The target was intraflagellar transport protein 25 homolog, from Boreoeutheria.

Target sequence: MRKVDLCSSTEGTEVILATSSDEKHPPENIIDGNPETFWTTTGMFPQEFIICFHKHVKIEKLVIQSYLVRTLRIEKTTSKEPLDFEQWVEKDLVHTEGQLQNEEIMARDGYATFLRFIIVSAFDHFASVHSISAEGLTVSSLP

Starting nanobody, numbered sequentially along the chain: DVQLVESGGGLVQPGGSLRLSCAASESISSFKIMAWYRQGPGEQRELVAVIYRSDSTRYADSVKGRFTISRDNAKNMVYLLMSNLRPEDTAVYYCNRNATKPWGQGTQVTVSS

Folding the sequences together gives this model.
Amino acid sequence: MRKVDLCSSTEGTEVILATSSDEKHPPENIIDGNPETFWTTTGMFPQEFIICFHKHVKIEKLVIQSYLVRTLRIEKTTSKEPLDFEQWVEKDLVHTEGQLQNEEIMARDGYATFLRFIIVSAFDHFASVHSISAEGLTVSSLP
Amino acid sequence: DVQLVESGGGLVQPGGSLRLSCAASESISSFKIMAWYRQGPGEQRELVAVIYRSDSTRYADSVKGRFTISRDNAKNMVYLLMSNLRPEDTAVYYCNRNATKPWGQGTQVTVSS
């Protein structure tokens, strides 16, 4: 049993929904593995995106790289559809001018098929997400 | 990649109604999600409505109670019924399955008195 980055391109994970989509900074940049790309919000907060694993996973650690995010809420579901989300993590992030935010979140009860990331508020009129990685494993059944 | 073609836009007065259509080049019955987005003048695309494979739906707060997303799997069509239209609904409307490229040309909706 080997832990992997569940957001790696080889795992088939994709961003399936985002509340804004900018041509130059689109939502697929969140998990493309490229540190020079990012997704940026447009419009009023809250803003969100949904990651689909296309399989059952157990997440053990999330690593999130972002900018200007103040309050981040993460919801998850084990449903076959991106519905019936339950709150899993809510965290107030720190902003330092000119520096990306790096958050490591050790997961508890991290079973999911989808994650919903909600930027509830930001330190400016926009925020950006540069990468998300999820260390964990594929599971054959849910508890 | 699936080809999606939007149609049904036009000029309408405030309070009016339009039905947008999205024709898919492949069967839509297997898609986990289909969604309508819109892009107003000088703005970026924003999510408007979502329909899931189960026919459950979700809406942006700005359109709840006024817009209805639906689909017809036999015709490979997704629809957006828009009622009680407001000037701020003026936008190019796009349908998409993953919030990612490729995007169609969209269909223009203009709400003006």

None of these binders was made or assayed, so all structures and effects on binding are predictions.

## Trial 1: I33P/R53S

The paired swap I33P/R53S was predicted to destabilize the complex greatly. In CDR1, I33 had rested against the target's I16 and L17, whereas proline reached only I16. In CDR2, serine formed a hydrogen bond to the target's E81, which R53 had only grazed. The binder's K32 gained a salt bridge, but its framework residues Q44 and R45 lost hydrogen bonds to the target's D22 and S21. These distant losses suggested a shift of the whole binder, which either swap could have caused.

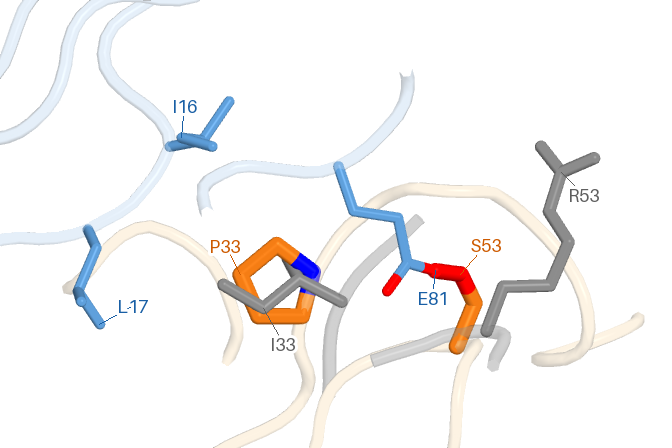
I33P/R53S beside the target's I16, L17 and E81, with old side chains in gray, new ones in orange and target residues in blue. In every panel, a dashed line is a polar contact in that particular model; the description keeps to bonds found in a majority of the models.

## Trial 2: Y52E/N98W

With Y52E/N98W, the nanobody was predicted to bind far worse. Y52 in CDR2 had lain against the target's P82 and L83, and N98 in CDR3 had hydrogen-bonded to its E14. The variant could not be placed reliably, so its contacts were unknown. A charge facing nonpolar residues and a bulky ring replacing a small amide were both plausible liabilities.

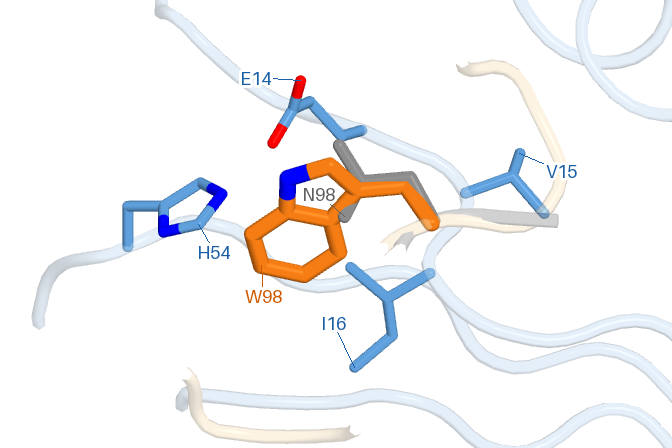
N98W with the target's E14, V15, I16 and H54.

## Trial 3: Y52W/N98W/A99I

Y52W/N98W/A99I was predicted to be harmful. W52 stayed on the target's P82 and L83 and added a hydrogen bond to the P82 backbone. W98 exchanged the hydrogen bond to E14 for nonpolar contact with E14, I16 and H54. I99 spread from L17 across the target strand V15–A18 to P27, and made a backbone hydrogen bond with I16. Although the binder's K32 lost touch with the target's C52, the generally richer contacts did not explain the decline.

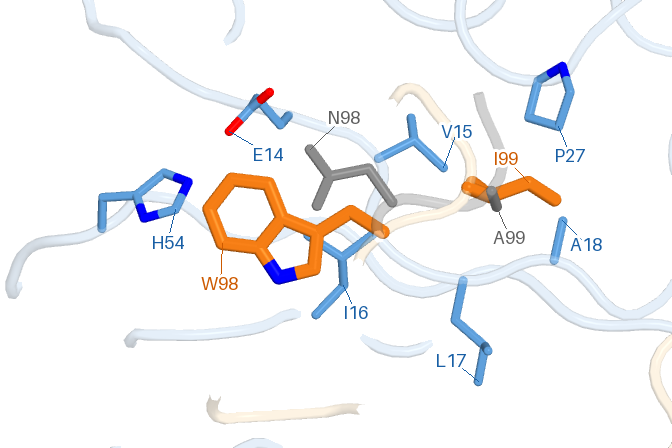
A99I and N98W with the target's E14 to A18, P27 and H54.

## Trial 4: R53Y/S54T/A99G

Combining R53Y/S54T/A99G was predicted to weaken binding severely. In the reference, the binder's S54 had hydrogen-bonded to the target's E81, with R53 nearby, while A99 touched the target's L17. No dependable binding arrangement emerged for the variant. Glycine removed a nonpolar methyl group and may have loosened CDR3, but its effect could not be separated from those of the CDR2 swaps.

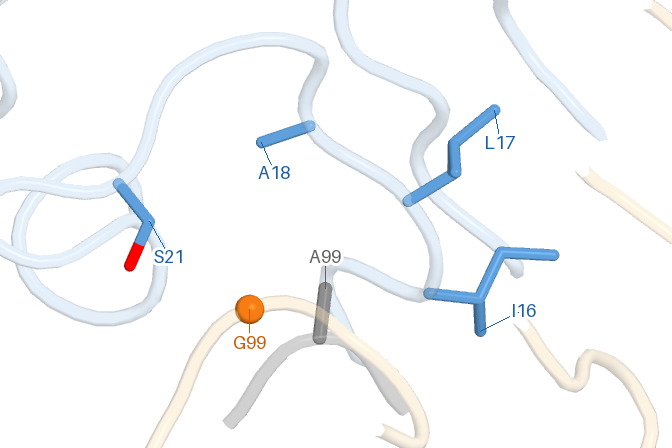
A99G with the target's I16, L17, A18 and S21.

## Trial 5: V50W

The single swap V50W, in CDR2, was predicted to be very harmful. Tryptophan contacted the target's L17 just as valine had, but the surrounding interface changed. The binder's R58 lost its salt bridge to E48, A99 moved from L17 to P27, and T100 left E28, while W103 came to touch S21. The large ring probably did not fit the space beside L17 and displaced its neighbors.

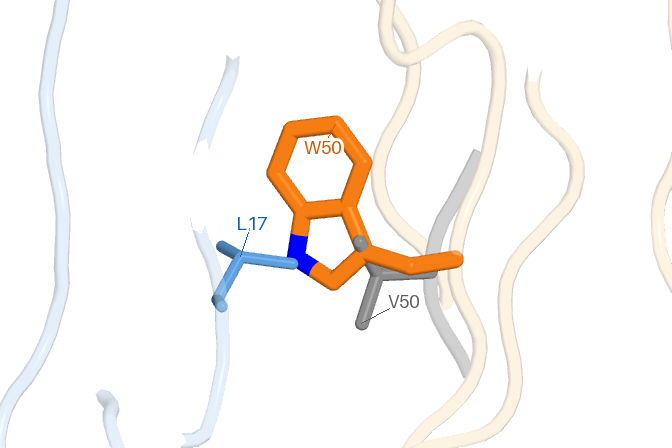
V50W beside the target's L17.

## Trial 6: V50L/R53Y/N98I

A large loss of stability was predicted for V50L/R53Y/N98I. The original residues had respectively touched the target's L17, brushed E81 and hydrogen-bonded to E14. The variant's position on the target was too uncertain to read new contacts from. Isoleucine could not have reproduced the side-chain hydrogen bond of N98, although any of the swaps might have been responsible.

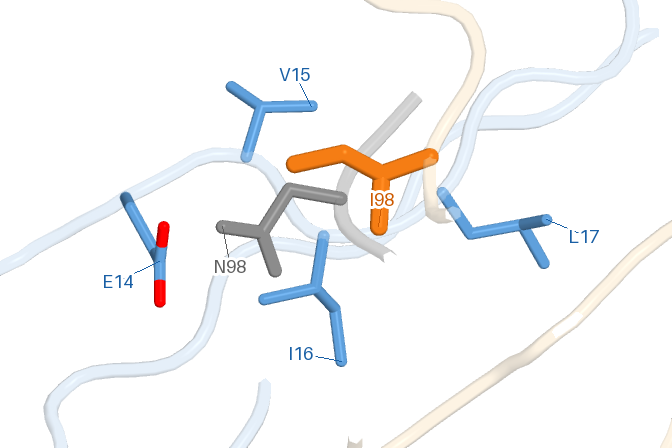
N98I with the target's E14, V15, I16 and L17.

## Trial 7: K32F/Y52F

K32F/Y52F was predicted to stabilize the complex, and it became the reference. In CDR1, K32 had lain against the target's C52, H54 and F114. Phenylalanine kept these partners and also reached I16 and P82, as might be expected of a flat ring on a largely nonpolar patch. The binder's F52 retained the contacts of tyrosine with P82 and L83, suggesting that the hydroxyl was dispensable.

Elsewhere, the binder's R53 formed a salt bridge with E81, N98 reached I16 and W103 met S21. The gain belonged to the pair, since neither swap was tried alone.

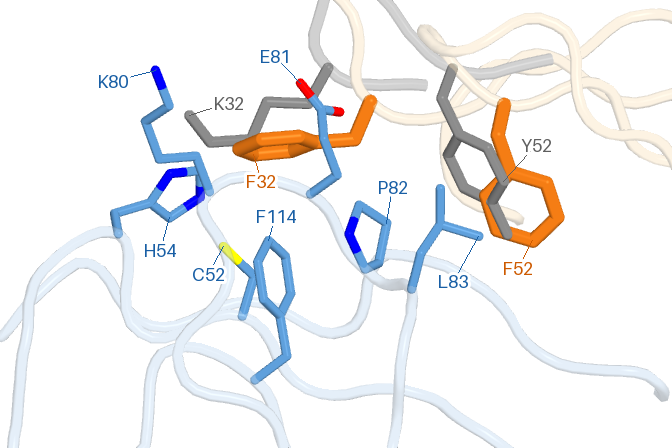
K32F/Y52F with the target's C52, H54, K80 to L83 and F114.

## Trial 8: R53W

On its own, R53W was predicted to make the nanobody bind much worse. Tryptophan still leaned against the target's E81, and both it and the binder's S54 hydrogen-bonded to that residue, but the salt bridge was gone. Neutral contacts apparently could not replace a positive charge beside this glutamate.

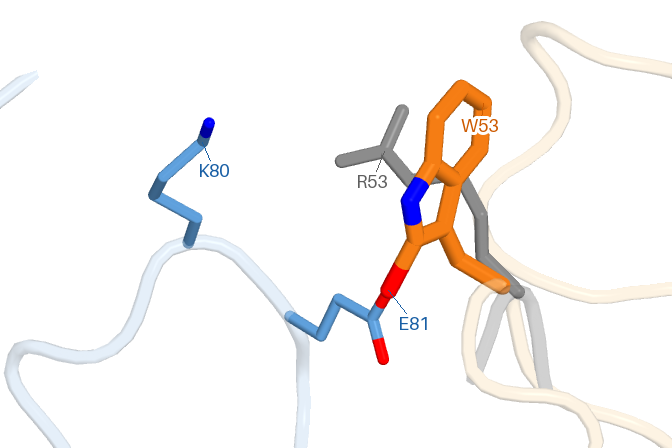
R53W beside the target's K80 and E81.

## Trial 9: F32A/S54Y

The prediction for F32A/S54Y was a strongly destabilized complex. Alanine made no lasting contact with the patch that F32 had covered. Y54 reached the target's K80 and E81, with a backbone hydrogen bond to the latter, where serine had only skimmed L83. The binder also lost the R53 salt bridge and the Q44 hydrogen bond to D22. Uncovering the patch and disturbing R53 may both have contributed.

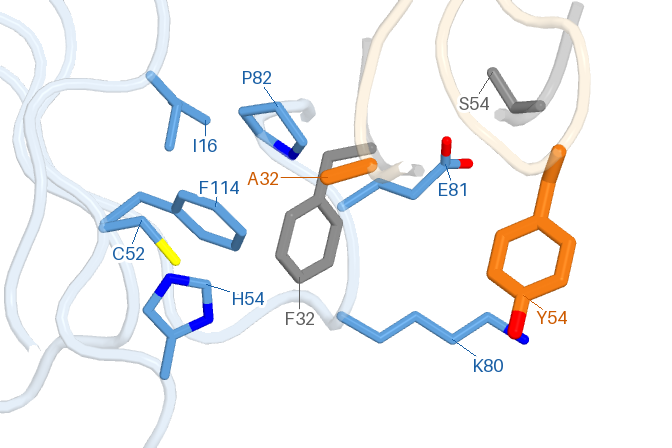
F32A/S54Y with the target's I16, C52, H54, K80 to P82 and F114.

## Trial 10: F32R/I33L

F32R/I33L was predicted to be harmless but no improvement, so the reference was retained. Arginine kept contact with the target's C52 and F114 and hydrogen-bonded to the K80 backbone, while giving up I16, H54 and P82. L33 touched L17 but, unlike isoleucine, not I16. The long arginine chain may have partly substituted for the ring, or the swaps may have had opposing effects.

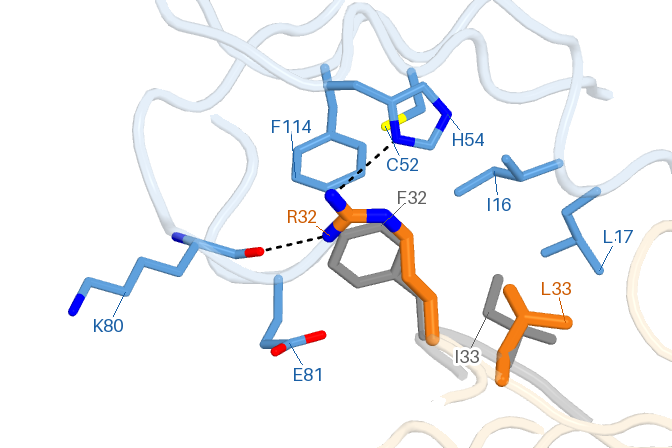
F32R/I33L with the target's I16, L17, C52, H54, K80, E81 and F114.

## Trial 11: F32L/F52E/R97H

The nanobody carrying F32L/F52E/R97H was predicted to bind worse. Of the target patch under F32, leucine reached only F114. The binder's E52 remained against P82 and L83 but brought a negative charge close to the target's E81. In CDR3, H97 lost the faint contacts of arginine with E14 and I16, although K101 gained a salt bridge to E14. Reduced coverage and charge repulsion were both reasonable explanations.

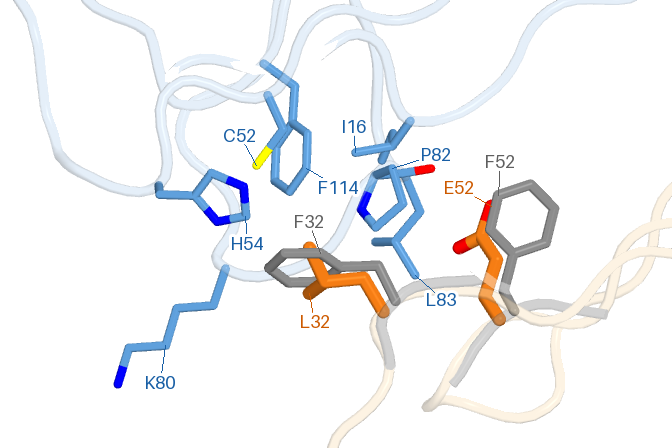
F32L and F52E with the target's I16, C52, H54, K80, P82, L83 and F114.

## Trial 12: R53L/T100V

R53L/T100V was predicted to do considerable harm. Leucine stayed against the target's E81, and the backbone at binder positions 53 and 54 hydrogen-bonded to it, but the salt bridge disappeared. In CDR3, valine only grazed the target's E28, much as threonine had. Given the result for R53W, the missing charge was the likelier cause.

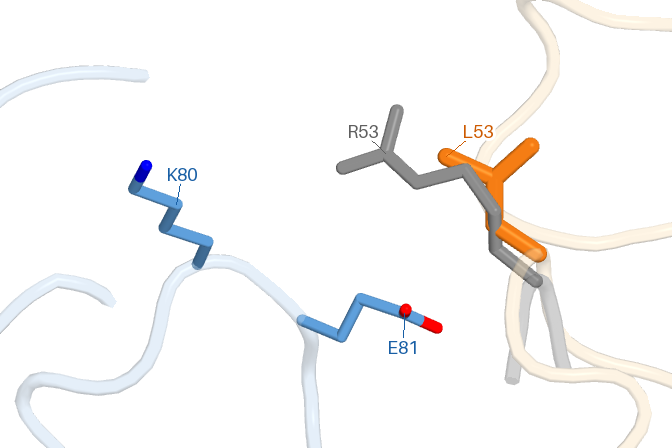
R53L beside the target's K80 and E81.

## Trial 13: F32W/N98L

Introducing F32W/N98L was predicted to destabilize the complex sharply. F32 had covered the patch around the target's F114, while N98 had hydrogen-bonded to E14 and touched I16. The variant settled into no trustworthy arrangement. Tryptophan may have been too large, but this trial also repeated a pattern, as every variant with a hydrophobic replacement for N98 had fared poorly.

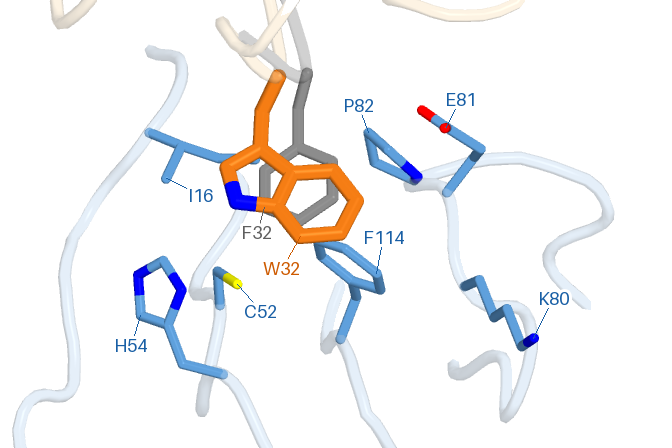
F32W with the target's I16, C52, H54, K80 to P82 and F114.

## Trial 14: I33L

I33L alone was predicted to be helpful and was carried into the reference. Leucine kept the contact with the target's L17 and relinquished I16, so added contact did not explain the gain. Moving the branch point away from the backbone may have eased the fit of CDR1. The result also implied that F32R had offset a benefit from L33 in trial 10.

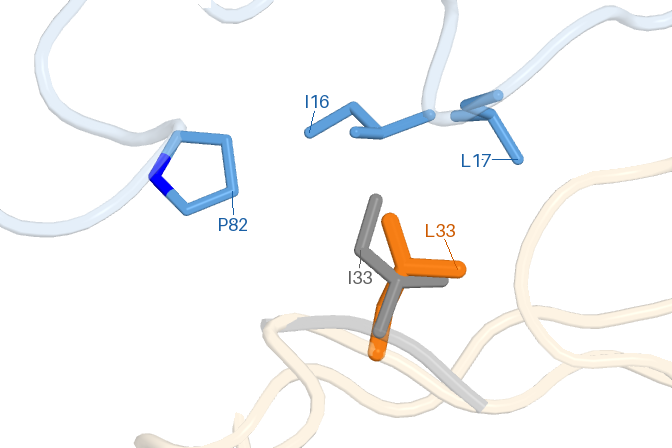
I33L with the target's I16, L17 and P82.

## Trial 15: R58E

Reversing a CDR2 charge with R58E was predicted to weaken binding. Arginine had formed a salt bridge with the target's E48 while sitting near its positively charged R116. Glutamate might in principle have paired with R116, but it made no persistent contact with the target. The attraction to E48 therefore seemed to outweigh the nearby repulsion.

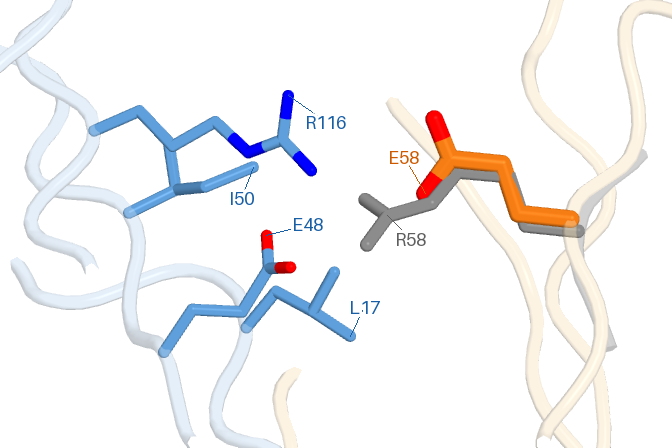
R58E with the target's L17, E48, I50 and R116.

## Trial 16: F52V/R53D

For F52V/R53D, far worse binding was predicted. Valine still touched the target's P82 and L83, and now E81 as well. Aspartate replaced the salt bridge to E81 with a backbone hydrogen bond, leaving an acidic residue beside an acidic partner. The binder's S54 and S56 gained contacts, but Y37 and A99 lost hydrogen bonds to the target's A18 and S21. The decline matched the other replacements of R53, although valine may have contributed.

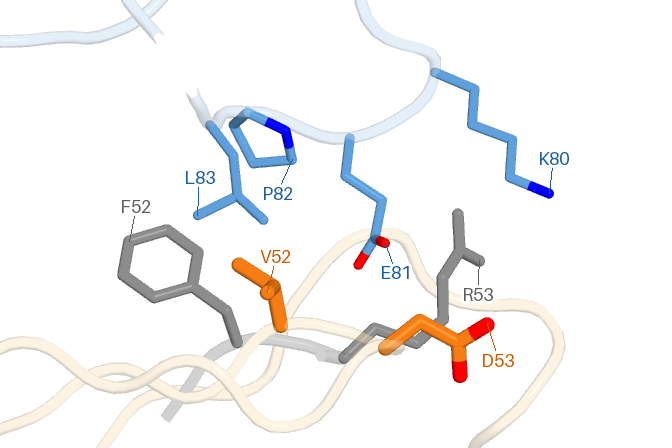
F52V/R53D with the target's K80, E81, P82 and L83.

## Trial 17: S54G/S56I/T100N

S54G/S56I/T100N was predicted to bind better and replaced the reference. In CDR2, both serines had only brushed the target's L83. G54 made no regular contact, whereas I56 settled against L83, a suitable hydrophobic partner. N100 kept the contact of threonine with the target's E28 and added a hydrogen bond. The binder's R45 gained a salt bridge to E23 and A99 reached A18, while Q44 lost its hydrogen bond to D22 and V50 left L17. I56 and N100 offered plausible gains, but no swap was isolated.

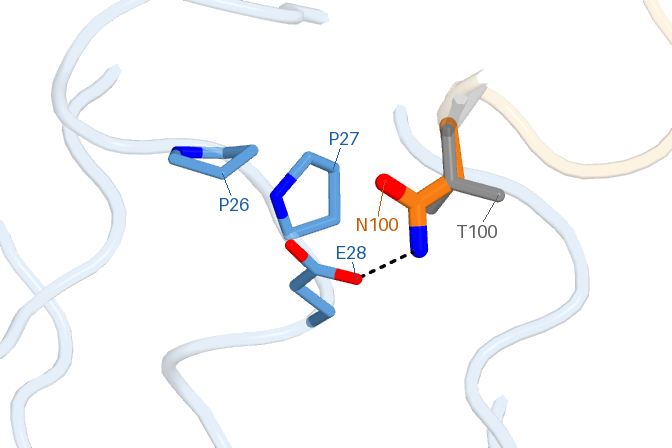
T100N with the target's P26, P27 and E28.

## The resulting design and the target's preferences

The best design overall carried K32F/I33L/Y52F/S54G/S56I/T100N. It was predicted to bind far better than the starting nanobody, with a confidently modelled interface.

Final sequence: DVQLVESGGGLVQPGGSLRLSCAASESISSFFLMAWYRQGPGEQRELVAVIFRGDITRYADSVKGRFTISRDNAKNMVYLLMSNLRPEDTAVYYCNRNANKPWGQGTQVTVSS

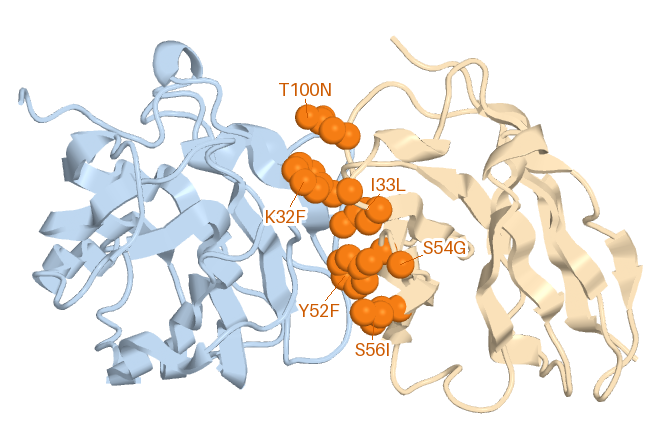
The whole final complex, with the target in pale blue, the binder in pale orange and side chains that differ from the start as orange spheres.

The predictions favored well-fitted hydrophobic side chains on the target's nonpolar surfaces. These were phenylalanine at binder position 32 over I16, C52, H54, P82 and F114, leucine at 33 against L17, and F52 and I56 around P82 and L83. Of these choices, only L33 was supported by a single swap.

At the target's acidic residues, the predictions favored arginine at binder position 53 for E81 and at 58 for E48. Every variant lacking R53 did much worse. Asparagine was the preferred residue at 100, facing E28, and at 98, although the evidence came from combined swaps and N98 ultimately contacted only I16. The unchanged framework also carried part of the interface, with Y37, L47 and R45 hydrogen-bonding to the target's backbone at A18, T19 and S21, and R45 pairing with E23.

The predictions argued against tryptophan at binder position 50 and against removing either CDR2 arginine. Less directly, they disfavored acidic residues near the target's E81, proline at 33, alanine, leucine or tryptophan at 32, and large hydrophobic residues at 98. Across the trials, matching shape and charge was a better guide than adding contacts.